The starting design is a nanobody (VHH) that finds no well-defined position on its target, the lactococcin-B immunity protein of Lactococcus. All structures and effects on binding described here are computed, not measured.

Target sequence: MKKKVDTEKQITSWASDLASKNETKVQEKLILSSYIQDIENHVYFPKAMISLEKKLRDQNNICALSKEVNQFYFKVVEVNQRKSWMVGLIV

Starting design: DVQLVESGGGLVQAGGSLRLSCAASGFTFSNYIMYWGRQAPGKGREWVSFITKKGDYKAYASSVKGRFTISRDNAKNTLYLQMNNLKPEDTALYYCAKQDEYDGYPSLDSWGQGTQVTVSS

Residues are numbered sequentially along each chain, not by an antibody scheme. Each round edits the parent sequence, meaning the best design so far.

## Round 1: K54->Y

Binder K54, in CDR2, has no reliable contacts. The K54->Y variant is predicted to underperform the parent sequence. Its placement is also uncertain, so contacts cannot explain the loss.

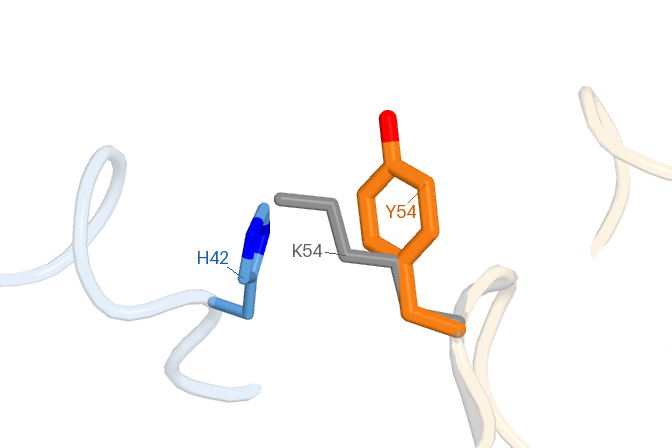
K54->Y near target H42, with the old binder laid onto the new pose, the old side chain gray, the new one orange and the target blue. These views use one predicted model apiece and draw its polar contacts as dashes; the discussion ignores those that don't recur across predictions.

## Round 2: Y57->W

Y57->W enlarges a CDR2 ring with no assignable partner. With it applied, predicted binding is maintained. The binder still fails to settle, and the edit is not kept.

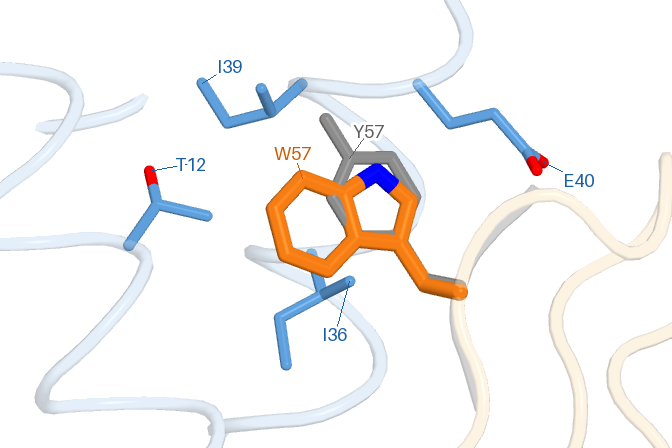
Y57->W with target T12, I36, I39 and E40.

## Round 3: F29->L

F29->L shrinks a hydrophobic CDR1 residue whose contacts are likewise undefined. With it installed, the design is expected to be a superior binder, and it becomes the parent sequence. A definite pose emerges, yet L29 makes no consistent contact with the target. The effect may be indirect, perhaps through the shape of CDR1.

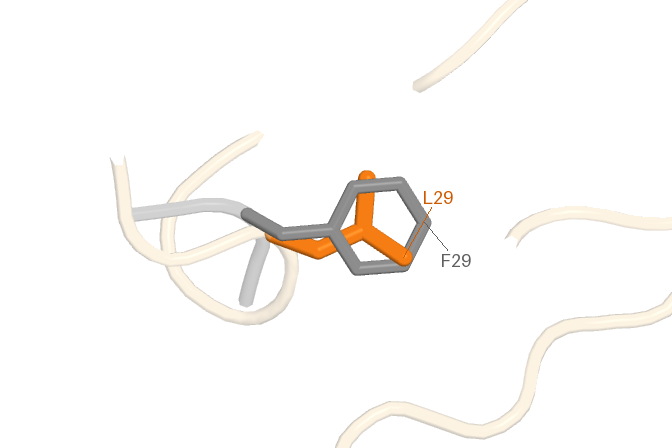
F29->L, with no target residue close enough to draw.

## Round 4: P106->L

Binder P106, in CDR3, rests against target L30 and I31 while its backbone hydrogen-bonds to target Q27. In the model, the P106->L variant binds far less strongly than the parent sequence. The defined pose is lost. Leucine is also nonpolar, so hydrophobicity alone seems insufficient here.

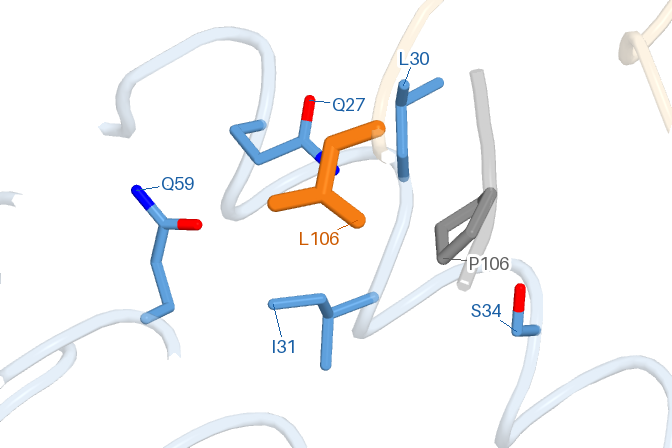
P106->L laid onto the earlier pose, with target Q27, L30, I31, S34 and Q59.

## Round 5: P106->Q

P106->Q offers a polar amide in place of the same proline, beside target Q27, L30 and I31. The variant is predicted to fall far short of the parent sequence, and it has no reliable placement. Both replacements are longer and more flexible, suggesting that proline's compact ring fits this patch or holds the loop in shape.

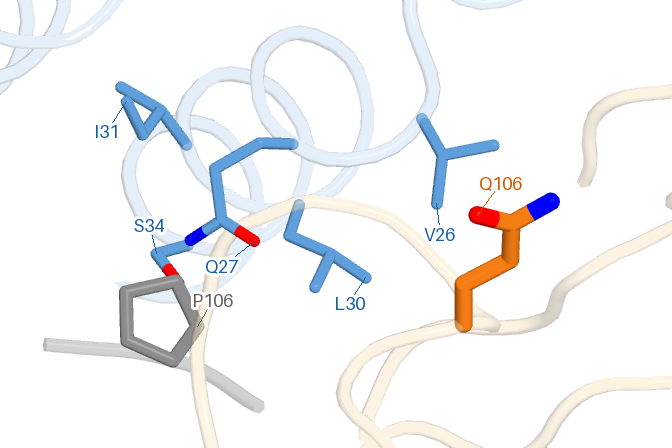
P106->Q laid onto the earlier pose, with target V26, Q27, L30, I31 and S34.

## Round 6: K53->V

Binder K53, in CDR2, lies against target Q37, and its backbone hydrogen-bonds to Q37 and E40. With K53->V applied, predicted binding is sharply reduced and the pose becomes uncertain. A wholly nonpolar side chain may suit these polar surroundings poorly.

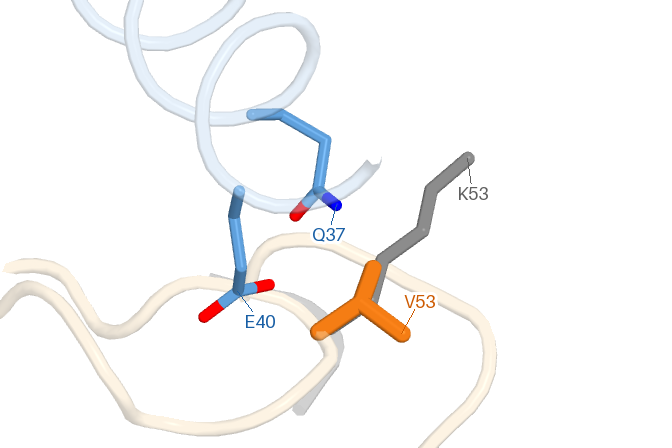
K53->V with target Q37 and E40.

## Round 7: T52->S

Binder T52, in CDR2, nestles among target I36, Q37 and E40 and hydrogen-bonds to E40. With T52->S installed, the design is expected to be a much inferior binder, with no settled pose. Serine keeps the hydroxyl, so threonine's methyl group probably matters, either filling space or orienting the hydrogen bond.

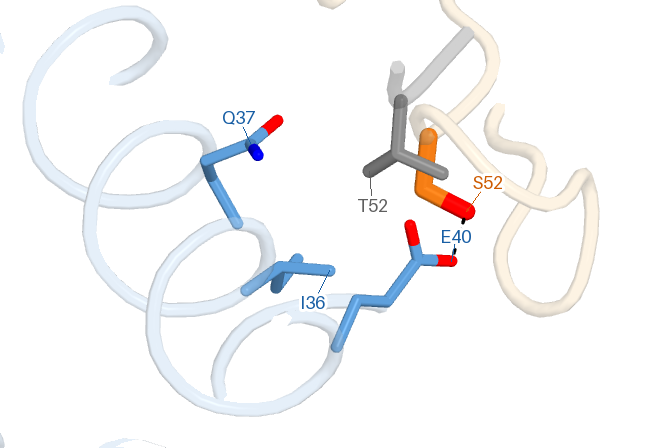
T52->S with target I36, Q37 and E40.

## Round 8: T52->Y

T52->Y puts a large ring at the same contact with target I36, Q37 and E40. The variant is modelled as binding far less strongly than the parent sequence, and it cannot be placed reliably. Tyrosine probably crowds the helix. Taken with serine, this suggests a site closely sized to threonine.

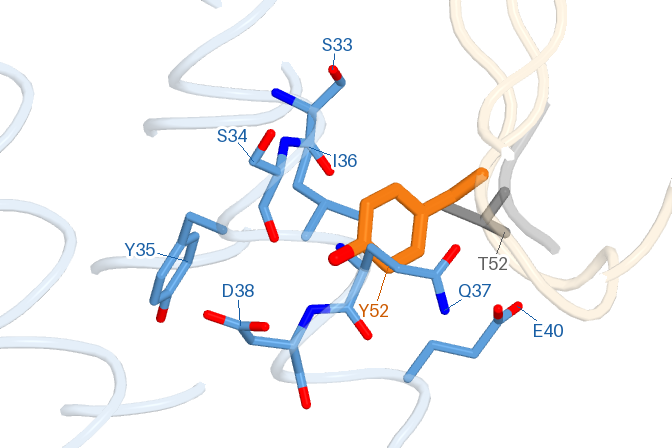
T52->Y laid onto the earlier pose, with target S33 through D38 and E40.

## Round 9: G104->Y

Binder G104, in CDR3, only grazes target K55. G104->Y is predicted to underperform the parent sequence by a wide margin, and no clear pose remains. Little contact need not mean spare room: the ring may collide with the target, or the loop may need glycine's backbone freedom.

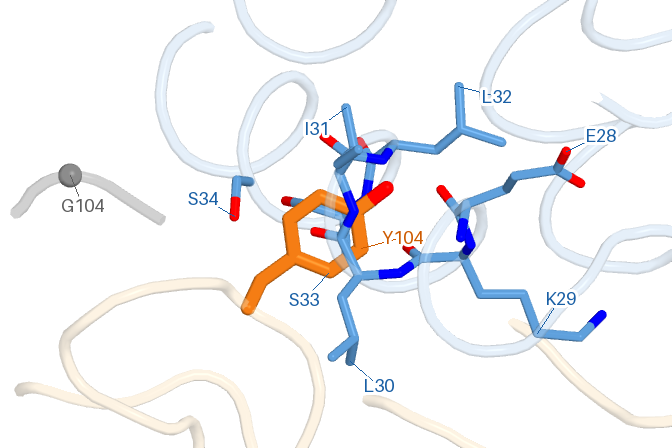
G104->Y laid onto the earlier pose, with target E28 through S34.

## Round 10: Y105->S

Binder Y105, in CDR3, hydrogen-bonds to target K54 and D58 and leans on target K55 and D58. With Y105->S applied, computed binding drops steeply and the placement becomes doubtful. Serine presumably lacks both the ring's packing surface and its reach.

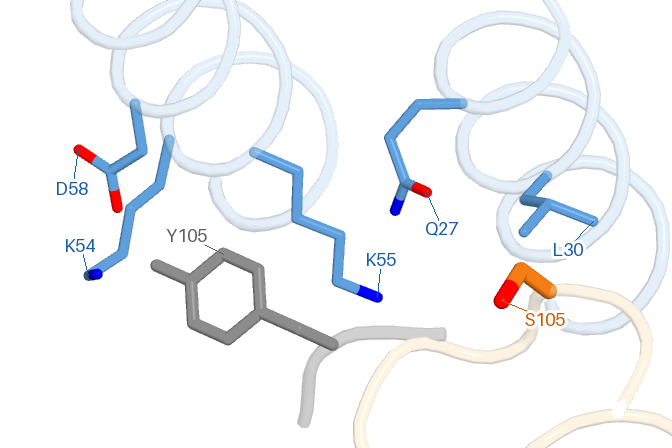
Y105->S laid onto the earlier pose, with target Q27, L30, K54, K55 and D58.

## Round 11: K53->T

K53->T shortens the binder lysine that contacts target Q37 and E40. With it installed, the design is expected to be an equivalent binder, and the parent sequence stays. T53 preserves the old contacts and adds hydrogen bonds to both residues, while binder Q99 gains contact with target L30. Threonine resembles valine in shape, so polarity is a likelier explanation than branching for their different results.

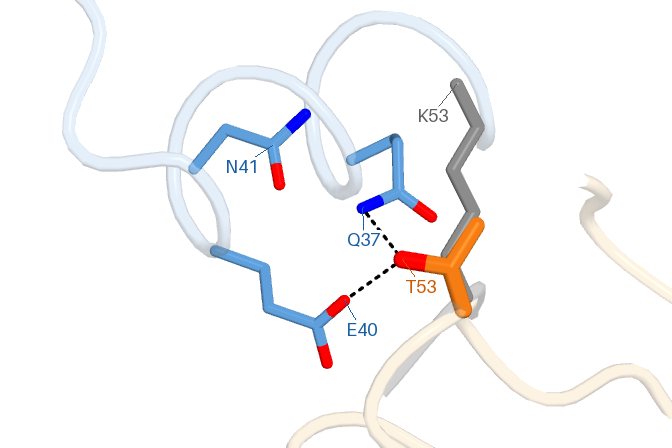
K53->T with target Q37, E40 and N41.

## Round 12: G55->S

Binder G55, in CDR2, makes a backbone hydrogen bond to target E40. The G55->S variant appears in the model to bind far less strongly than the parent sequence, and it loses its defined position. Glycine may permit the turn that points this loop's backbone amides at the carboxylate.

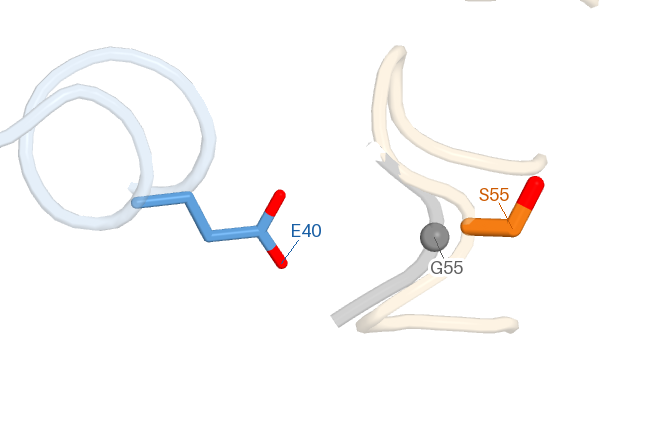
G55->S with target E40.

## Round 13: D56->L

Binder D56, in CDR2, touches target E40 and hydrogen-bonds to it through the backbone, bringing two negative charges together. D56->L is predicted to outperform the parent sequence and is carried forward. L56 retains the backbone bond and the packing, so the gain probably comes from relieving charge repulsion.

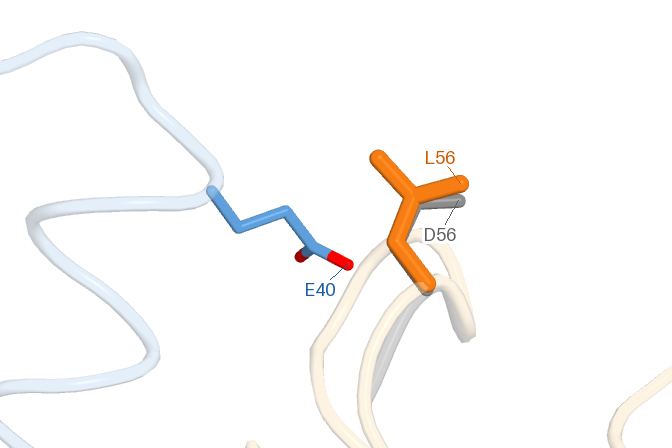
D56->L with target E40.

## Round 14: Q99->Y

Binder Q99, in CDR3, hydrogen-bonds to target S33 and S34. With Q99->Y applied, predicted binding is enhanced, and the edit joins the parent sequence. Y99 trades those bonds for packing against target L30 and S34.

Other contacts shift too. Binder Y35 gains a hydrogen bond to the backbone of target K29, and binder E101 forms a salt bridge with target K55. Binder Y105 moves against target Q27, giving up its bonds to target K54 and D58 and its packing against K55. The benefit may come from covering the nonpolar L30, from this rearrangement, or both.

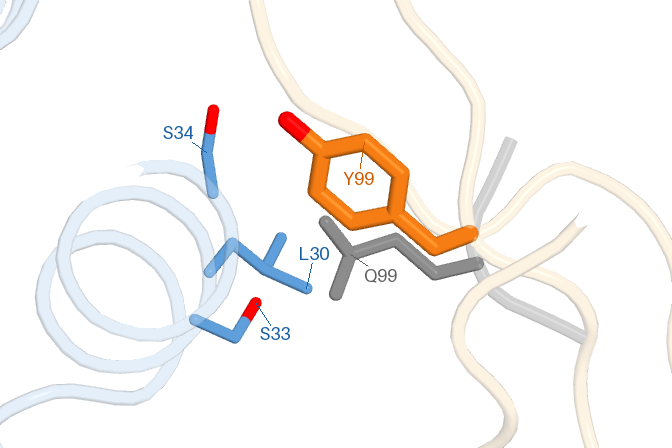
Q99->Y with target L30, S33 and S34.

## Round 15: Y57->R

Binder Y57 now lies across target I36 and E40. With Y57->R installed, the design is expected to be a markedly inferior binder. R57 touches only I36 and forms no salt bridge with E40, while binder G55 loses its backbone bond to E40. The ring probably supports the loop in a way that a flexible, positively charged chain cannot.

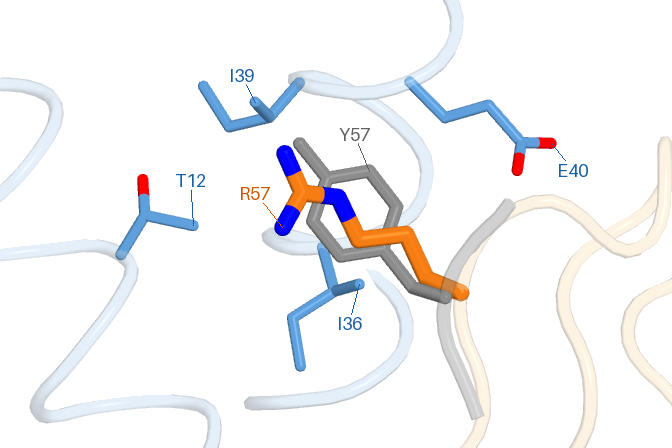
Y57->R with target T12, I36, I39 and E40.

## Round 16: E101->D

Binder E101, in CDR3, hydrogen-bonds to target S34 and pairs with target K55. The E101->D variant is computed to bind far less strongly than the parent sequence. The salt bridge survives, but the S34 bond does not. Binder Y35, Y105 and P106 also lose contacts with target K29, Q27 and K55, respectively. Glutamate's extra methylene seems necessary to reach both partners without disturbing the rest of the interface.

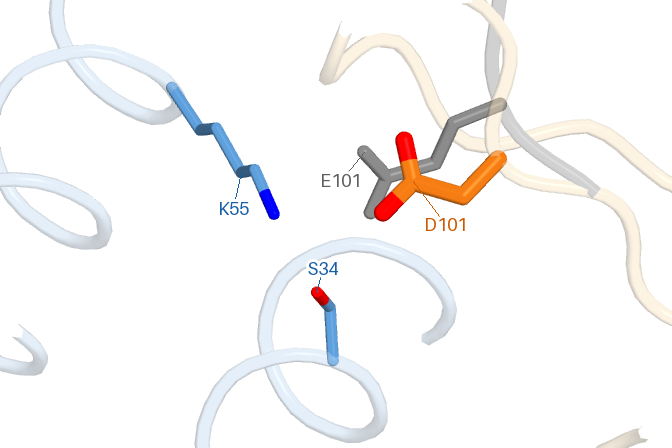
E101->D with target S34 and K55.

## Round 17: K53->D

K53->D reverses the charge of the binder residue that rests on target Q37 and bonds through its backbone to Q37 and E40. The variant is predicted to match the parent sequence and is not kept. D53 retains the Q37 contacts and hydrogen-bonds to target N41, but loses the backbone bond to E40 and sits near its like charge.

Binder K54 also swaps a bond to target E40 for one to N41, and binder Y57 gains contacts with target S16. Binder W47 and T52 lose packing against target A19 and I36, respectively. These gains and losses plausibly cancel.

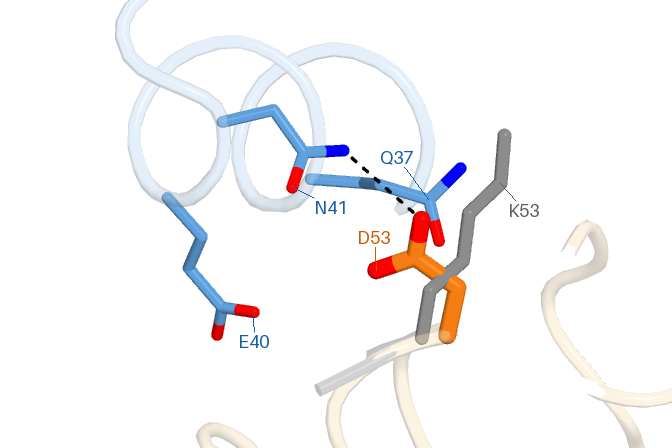
K53->D with target Q37, E40 and N41.

## The resulting design

The best design carries F29->L/D56->L/Q99->Y. It is predicted to bind far better than the starting design, with moderate confidence in the modelled interface.

Final sequence: DVQLVESGGGLVQAGGSLRLSCAASGFTLSNYIMYWGRQAPGKGREWVSFITKKGLYKAYASSVKGRFTISRDNAKNTLYLQMNNLKPEDTALYYCAKYDEYDGYPSLDSWGQGTQVTVSS

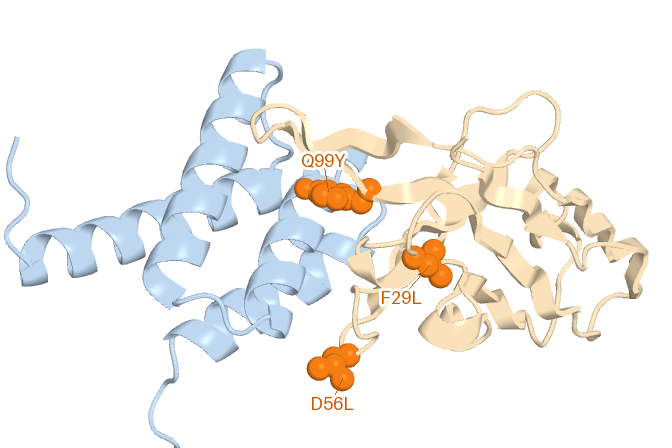
The whole complex, with the target pale blue, the binder pale orange and the side chains changed by F29->L/D56->L/Q99->Y as orange spheres.

## What this target wants

The predictions favor a binder that engages two neighboring features of a mostly helical surface. The first is target E40, cradled by the backbone of binder residues 53 to 56 and the hydroxyl of T52. Here they favor threonine at 52, a polar or charged residue at 53, glycine at 55, uncharged leucine at 56 and an aromatic ring at 57.

The second is target L30, covered by binder Y35, Y99, P106 and L108. Around it they favor tyrosines at 99 and 105, glycine at 104, proline at 106, and glutamate at 101 to span target S34 and K55. Binder I33, W47, F50 and Y60 extend the interface, though no edit tests them, and binder L29 seems to help indirectly.

The predictions argue against an acid at binder position 56, valine at 53, resizing T52, shortening E101, removing the rings at 57 or 105, and replacing G55, G104 or P106. At these positions, fit and loop shape appear to count for more than simply supplying a hydrogen-bonding group or an opposite charge.